# Replacements in a minibinder against a MarR family protein from Rhodobacterales

Target sequence: MEDLKGAVRPEEDCVTREDSQAQGTGAAGTEAEAQPSGKRRLDLDHYAPFLLAAVHTAWSRQIAGPFRDGYELGVVEWRVIAMLSVHPGASASQLCALLRMDKSAISRSLHLLSNRGYLDWEASPGDVRRRSWWLSDSGQELFEALLDIALDAEARMLEGVSVAELETFMGVMRKFLTNLEEESD

Starting binder sequence: MSSKRDRATMRLMEVYKRMFKRYVERLRKSGDGNAEELAEKRLLDIAEGIAKINPSLTVEEIKAFLIA

Predicted starting complex, target first:
């Protein structure tokens, strides 16, 4: 029902359009400069949601090729596998909430992974019709291989970033999530 | 049931042990002045998170595993 409220709608990421006009040379700072005419100008280089989307897209592209070429999997399957590593026994609805994704996307990924033998499931305590999902032994091996790829991509992303900067950045992102809260209907 | 969760927890602990070692190596390379304090804080954060997921292990047991 309520899609896209917590999800980011990406955009773009290519050189196809952004090479000039509206976002020429963004001004520094968070304050949008009010012009004498009262108009506001959006500085995309200092607009946090744009930067978050751009970083996520760039990192995702670093891992998408190796995941596809080596394992025939997408980034969505990586997110499901990683989430099951941290939340073993999660249901599909718990995965939807944790990943902020709709149920059809989660169900497709669970089906794909299960058909390849990477997942096991059992009836949930108290509701035999609801499945609790787990990584199988081969699913665990897959997770660890994909994690190696993802950690190498992260290491490239972190070049020139001190540990203190990263810790501060992660704290700010957690505050963003708290402020945005998933109760936007 | 609990044995399946215990196995999943052990697998997660091995992953975090590897990730913690990478974090400590980054601290050593960066030369941050508070490397030991930062490492201890990260270790505690990881251990507390795992203990919330599977309370069959104590924070101290998890910490000991991660640094072994």
């Amino acid at each position: 029902m309520e899609d896209l409220k917590g999800a980011v709608r990406p955009e773009e990421d290519c050189v196809t359009r952004e090479d000039s006009q509206a976002q020429g040379t963004g001004a520094a700072g968070t304050e949008a400069e009010a012009q004498p005419s009262g108009k506001r100008r959006l500085d995309l280089d200092h607009y946090a949601p744009f930067l978050l989307a751009a970083v996520h897209t760039a990192w995702s592209r670093q891992i998408a090729g190796p995941f596809r070429d080596g394992y025939e999997l997408g980034v969505v399957e990586w997110r499901v596998i990683a989430m099951l590593s941290v939340h073993p026994g999660a249901s599909a609805s718990q995965l939807c909430a944790l990943l902020r994704m709709d149920k059809s996307a989660i169900s497709r990924s669970l089906h794909l992974l299960s058909n390849r033998g990477y997942l096991d499931w059992e009836a949930s305590p108290g509701d035999v019709r609801r499945r609790s999902w787990w990584l199988s032994d081969s699913g665990q091996e897959l997770f660890e291989a994909l994690l190696d790829i993802a950690l190498d991509a992260e290491a490239r992303m972190l070049e020139g970033v001190s540990v203190a900067e990263l810790e501060t950045f992660m704290g700010v992102m957690r505050k963003f999530l708290t402020n945005l809260e998933e109760e936007s209907d | 049931m609990s044995s399946k969760r215990d196995r999943a927890t052990m697998r997660l602990m091995e992953v975090y042990k590897r990730m913690f070692k990478r974090y400590v190596e980054r601290l050593r390379k960066s030369g941050d002045g508070n490397a030991e304090e930062l490492a201890e804080k990260r270790l505690l954060d990881i251990a507390e998170g795992i203990a919330k997921i599977n309370p069959s292990l104590t924070v101290e047991e998890i910490k000991a595993f991660l640094i072994a």

All structures and outcomes here are computed predictions, with no experimental check.

## Met1 to Arg, Leu12 to Phe

Arginine in place of binder Met1, with phenylalanine in place of Leu12, is expected to weaken binding greatly. In the starting design, the first template, Met1 rests against target Glu122 and Pro125, and Leu12 against target Val86. The variant has no reliable pose, and the two effects cannot be separated.

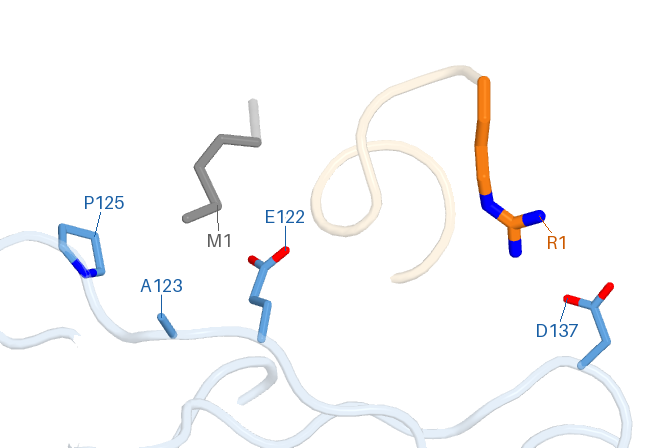
Arginine in place of Met1, overlaid on the template's pose near target Glu122 and Pro125, with the old side chain gray, the new one orange and target residues blue. Each close-up shows one of several predicted models, with close polar atoms joined by dashes; only those that persist from model to model count as bonds in the text.

## Val15 to Glu, Arg42 to Lys

Glutamate in place of Val15, with lysine in place of Arg42, is predicted to be highly detrimental to binding. Val15 packs against target Phe143, and Arg42 forms a salt bridge with target Glu167. No dependable pose remains. A carboxylate may be ill suited to the aromatic surface, though the shorter lysine could also contribute.

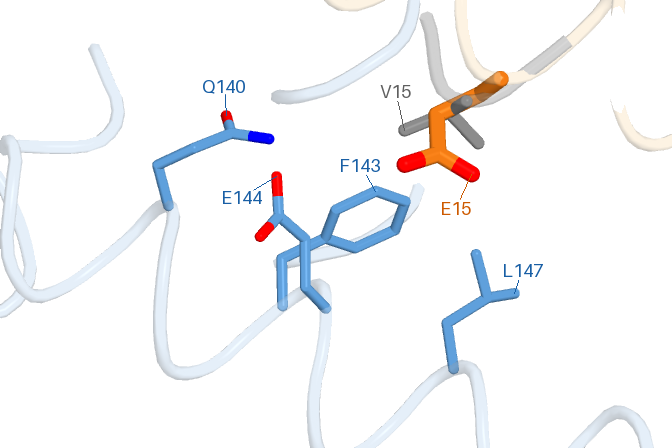
Glutamate in place of Val15, with target Gln140, Phe143, Glu144 and Leu147.

## Val24 to Leu

The bottom line on leucine in place of Val24 is improved predicted binding. Neither side chain contacts the target steadily, so contacts do not explain the gain. Leucine favors helices more than valine does and may stabilize the binder's first helix. This design becomes the template.

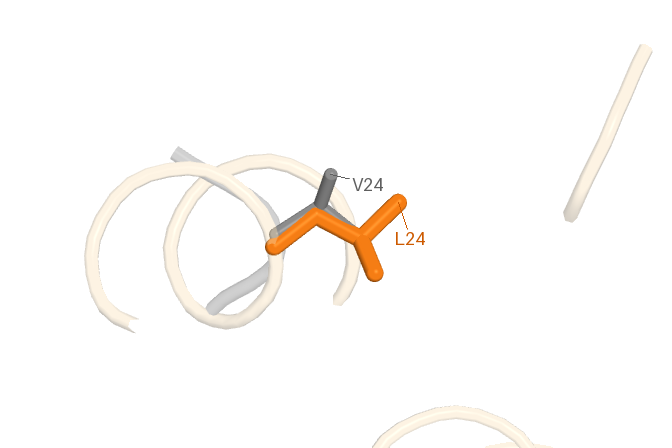
Leucine in place of Val24, with no target residue near enough to draw.

## Arg7 to Lys, Met19 to Leu

Lysine in place of Arg7, with leucine in place of Met19, is expected to improve binding. Both first-helix positions keep their roles: a salt bridge with target Asp137 and packing against target Leu151, respectively. Binder Arg22 gains a salt bridge with target Glu154, while binder Asp32 loses a hydrogen bond to the backbone of target Ala164. Neither replacement can be credited alone, and both enter the template.

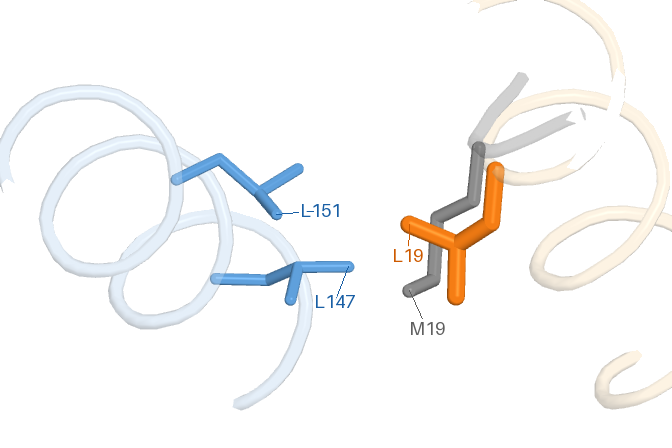
Leucine in place of Met19, with target Leu147 and Leu151.

## Lys4 to Leu

Applied to this binder, leucine in place of Lys4 is predicted to be very harmful to binding. Lys4, early in the first helix, lies against target Trp134. Leucine makes no lasting contact, and the binder adopts a different pose. A long, flexible side chain may suit this ring better than a branched hydrophobic one.

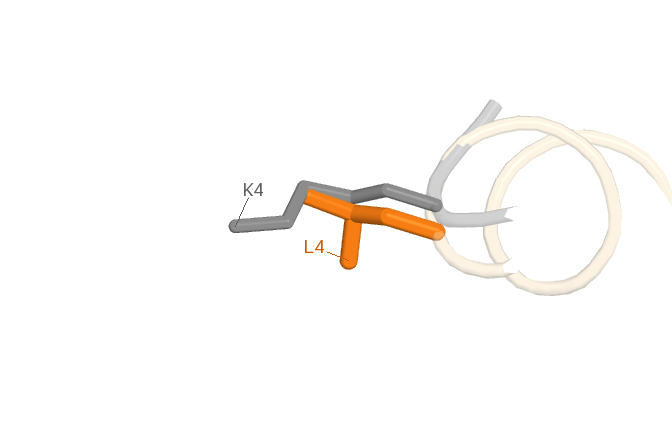
Leucine in place of Lys4, with the old binder overlaid on the new pose and no target residue near enough to draw.

## Lys4 to Glu, Arg22 to Ile

For glutamate in place of Lys4, with isoleucine in place of Arg22, the prediction is poorer binding. Glu4 still packs against target Trp134 but brings a like charge near target Asp120. Arg22 packs against target Leu151, hydrogen-bonds to its backbone and pairs with target Glu154, whereas isoleucine only grazes Leu151. Either change could account for the loss.

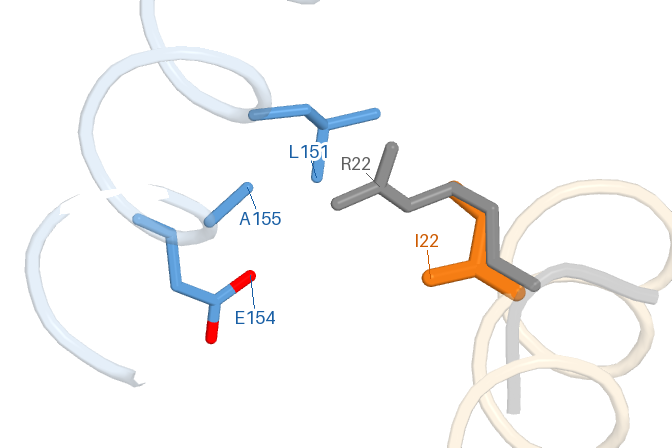
Isoleucine in place of Arg22, with target Leu151, Glu154 and Ala155.

## Ser30 to Thr

Threonine in place of Ser30 is expected to leave binding about as is. At the end of the first helix, serine brushes target Val163, and threonine brushes both it and target Ser162. Binder Tyr23 and Asp32 gain contacts without evident benefit, and the template keeps serine.

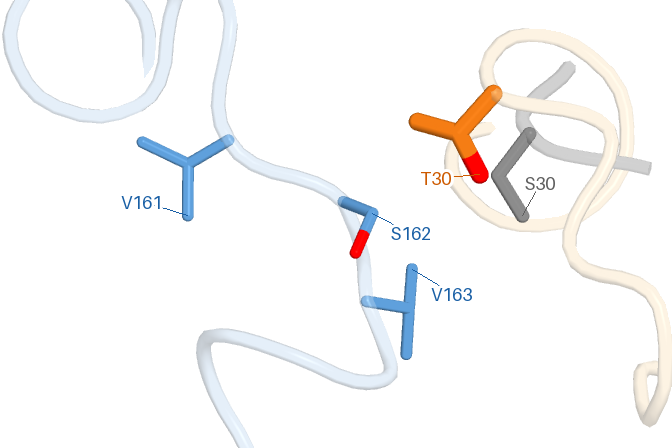
Threonine in place of Ser30, with target Val161, Ser162 and Val163.

## Asp32 to Glu

Glutamate in place of Asp32 is predicted to be roughly neutral for binding. In this binder loop, aspartate scarcely reaches target Val163 and Ala164, while the longer glutamate packs against both and hydrogen-bonds to their backbone. Its added flexibility may offset those contacts. The template is unchanged.

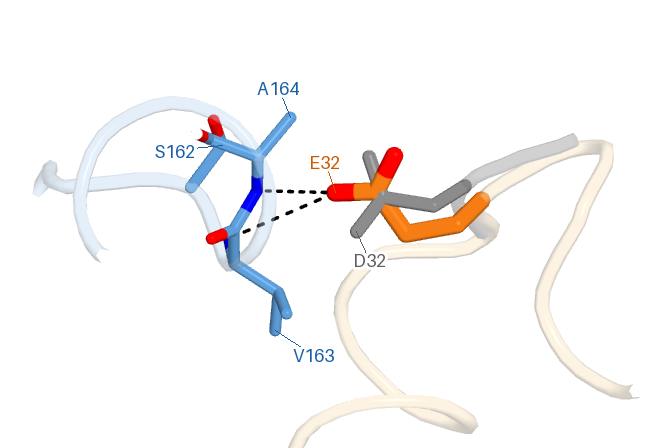
Glutamate in place of Asp32, with target Ser162, Val163 and Ala164.

## Ala8 to Gly, Leu12 to Arg

The computed result for glycine in place of Ala8, with arginine in place of Leu12, is much poorer binding. Ala8 packs against target Pro88 and Trp134, but glycine, which lacks the methyl group and tends to loosen helices, only skims Pro88. Arg12 keeps the packing against target Val86 and adds a hydrogen bond to its backbone. Binder Arg18 gains contact with target Leu147, but binder Arg5 and Ile53 lose their packing against Trp134 and Pro88, respectively.

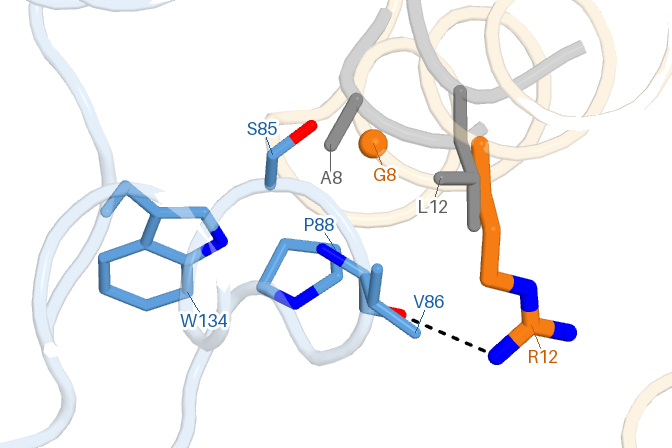
Arginine in place of Leu12 and glycine in place of Ala8, with target Ser85, Val86, Pro88 and Trp134.

## Leu27 to Phe

Phenylalanine in place of Leu27 is expected to weaken binding. Both residues pack against target Val163, and binder Tyr23 gains packing against target Glu167, so the contacts leave the loss unexplained. The rigid ring may fit less comfortably than leucine.

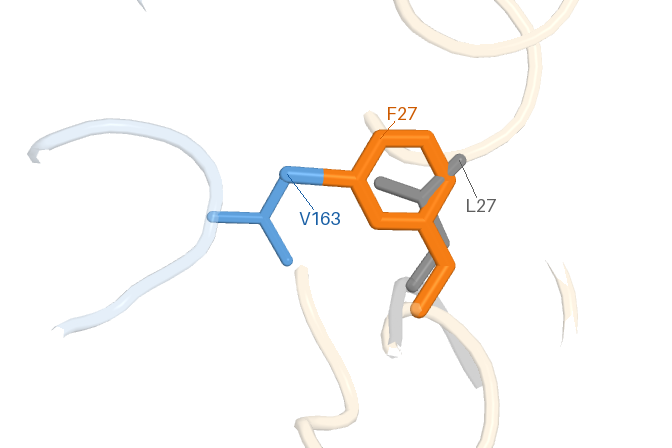
Phenylalanine in place of Leu27, with target Val163.

## Leu12 to Arg, Ile53 to Val

Arginine in place of Leu12, with valine in place of Ile53, is predicted to be detrimental to binding. Arg12 again packs and hydrogen-bonds at target Val86, while the shorter valine, in the second helix, loses contact with target Pro88. The decline is smaller than when Arg12 accompanies Gly8, suggesting that losing Ala8 costs more than shortening Ile53.

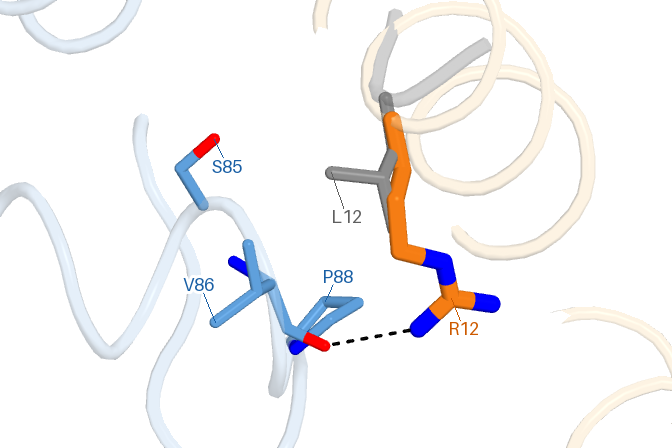
Arginine in place of Leu12, with target Ser85, Val86 and Pro88.

## Leu12 to Phe, Arg18 to Lys

Phenylalanine in place of Leu12, with lysine in place of Arg18, comes down to much poorer predicted binding. Lys18 preserves the salt bridge with target Asp148. Phe12 packs against target Pro88 instead of Val86, and binder Ile53 loses its own Pro88 contact. Both designs containing Phe12 fare far worse, which suggests crowding, although neither isolates it.

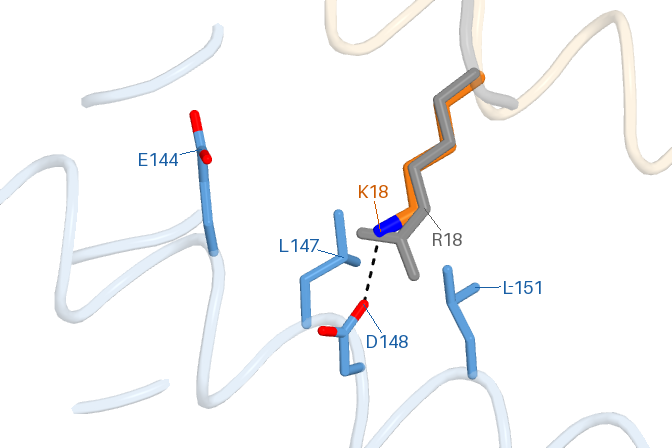
Lysine in place of Arg18, with target Glu144, Leu147, Asp148 and Leu151.

## Val15 to Thr, Ile53 to Tyr

Threonine in place of Val15, with tyrosine in place of Ile53, is expected to improve binding. Threonine, similar in shape to valine, retains the packing against target Phe143. Tyr53 meets target His87 rather than Pro88. Binder Leu12, Tyr16 and Tyr23 gain packing against target Pro88, Val86 and Glu167, respectively. Better coverage of the target's Val86 to Pro88 segment may explain the gain, but the replacements are not tested separately. Both join the template.

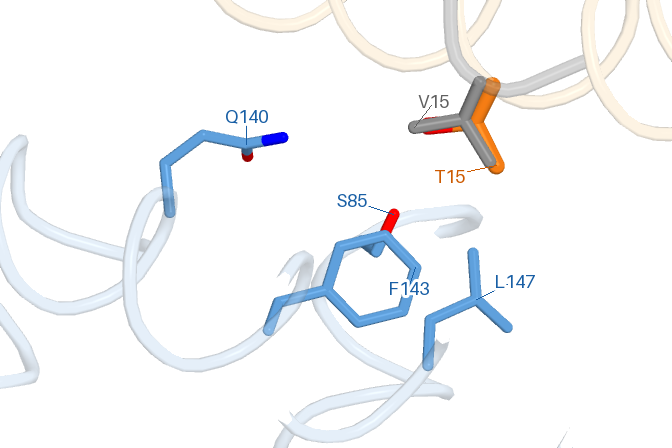
Threonine in place of Val15, with target Ser85, Gln140, Phe143 and Leu147.

## Lys4 to Leu, Asp32 to Glu

Applied to this template, leucine in place of Lys4, with glutamate in place of Asp32, is predicted to be severely detrimental to binding. Lys4 now forms a salt bridge with target Glu122 besides touching target Trp134, and Asp32 hydrogen-bonds to the backbone of target Val163. The variant yields no trustworthy pose. The earlier single replacements point to Leu4 as the likelier cause.

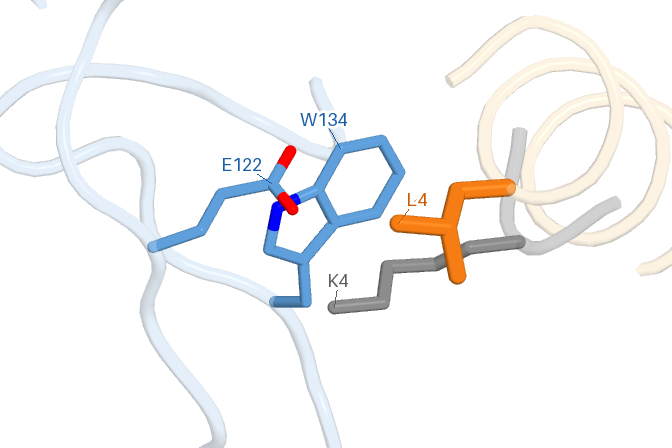
Leucine in place of Lys4, overlaid on the template's pose, with target Glu122 and Trp134.

## Leu19 to Ile

The bottom line on isoleucine in place of Leu19 is poorer predicted binding. Isoleucine loses the packing against target Leu151, perhaps because it branches closer to the backbone than leucine or methionine. Binder Arg22 switches from target Glu154 to Asp152, and binder Leu12 and Tyr16 lose their contacts with target Pro88 and Val86.

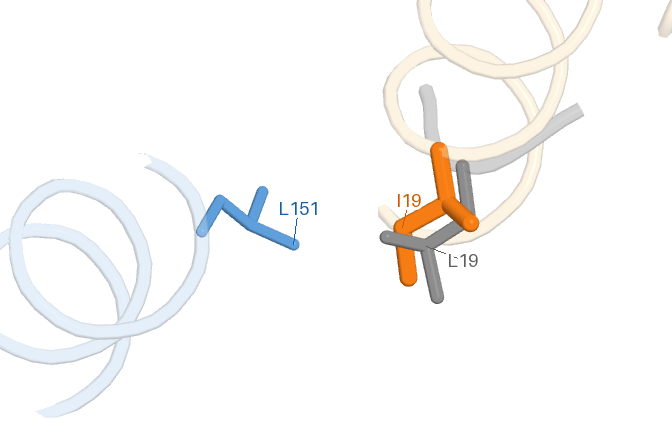
Isoleucine in place of Leu19, with target Leu151.

## Glu14 to Lys

Lysine in place of Glu14 is expected to leave binding essentially as is. The pose shifts, but neither residue contacts the target consistently, which may be why reversing the charge matters little. The template keeps glutamate.

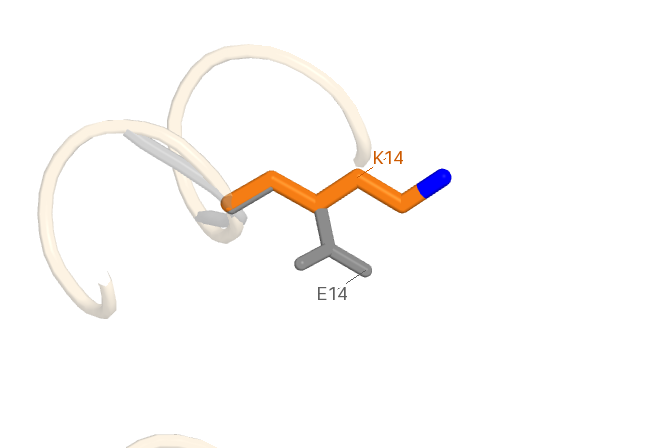
Lysine in place of Glu14, with the old binder overlaid on the new pose and no target residue near enough to draw.

## Arg5 to Trp, Tyr23 to Arg

Tryptophan in place of Arg5, with arginine in place of Tyr23, is predicted to be very damaging to binding. Arg5 hydrogen-bonds to the backbone of target Pro88 and lies against target Trp134. Tyr23 packs against target Val163 and Glu167 and hydrogen-bonds to the latter. With both ends of the helix altered, no credible pose emerges, and either replacement may be responsible.

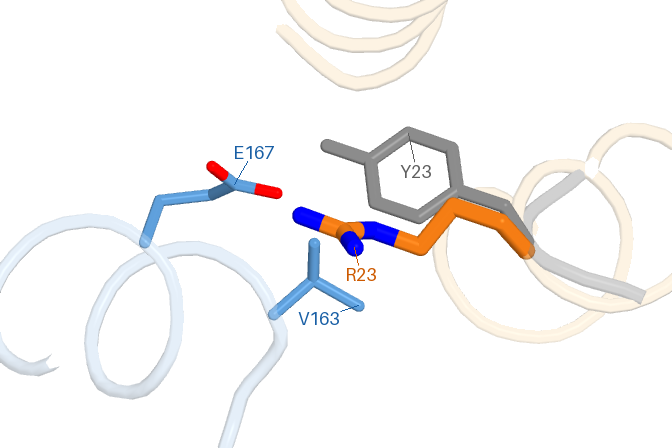
Arginine in place of Tyr23, overlaid on the template's pose, with target Val163 and Glu167.

## The resulting design and the target's preferences

The best design carries Lys7, Thr15, Leu19, Leu24 and Tyr53. It is predicted to bind far better than the starting design, with a confidently modelled interface.

Final binder sequence: MSSKRDKATMRLMETYKRLFKRYLERLRKSGDGNAEELAEKRLLDIAEGIAKYNPSLTVEEIKAFLIA

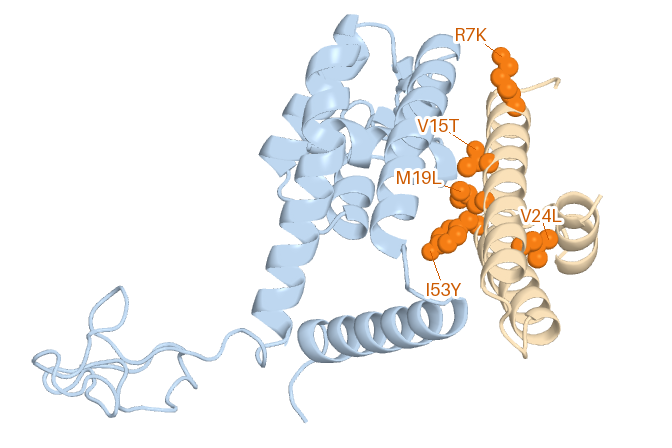
The final complex, with the target pale blue, the binder pale orange and side chains that differ from the start as orange spheres.

The predictions favor one long binder helix that combines basic side chains with closely fitted packing. Binder Lys4 pairs with target Glu122, Lys7 and Arg11 with target Asp137, Arg18 with target Asp148, and Arg22 with target Glu154. From the second helix, Arg42 reaches target Glu167.

Around target Val86, His87, Pro88 and Trp134, the favored binder residues are Arg5, a small Ala8, an aliphatic Leu12 and aromatic Tyr16 and Tyr53. Target Phe143 accepts a compact valine or threonine at binder position 15, and target Leu151 takes leucine at 19. Binder Tyr23, Arg26 and Leu27 cover target Val163, with a helix-favoring leucine at 24 making no steady contact.

The predictions argue most directly against leucine at binder position 4, isoleucine at 19 and phenylalanine at 27. Paired replacements also count, less conclusively, against glycine at 8, bulky residues at 12, glutamate at 4 or 15, and losing Arg5, Arg22 or Tyr23. The replacements tried at 14, 30 and 32 offer no predicted advantage, even where they add contacts.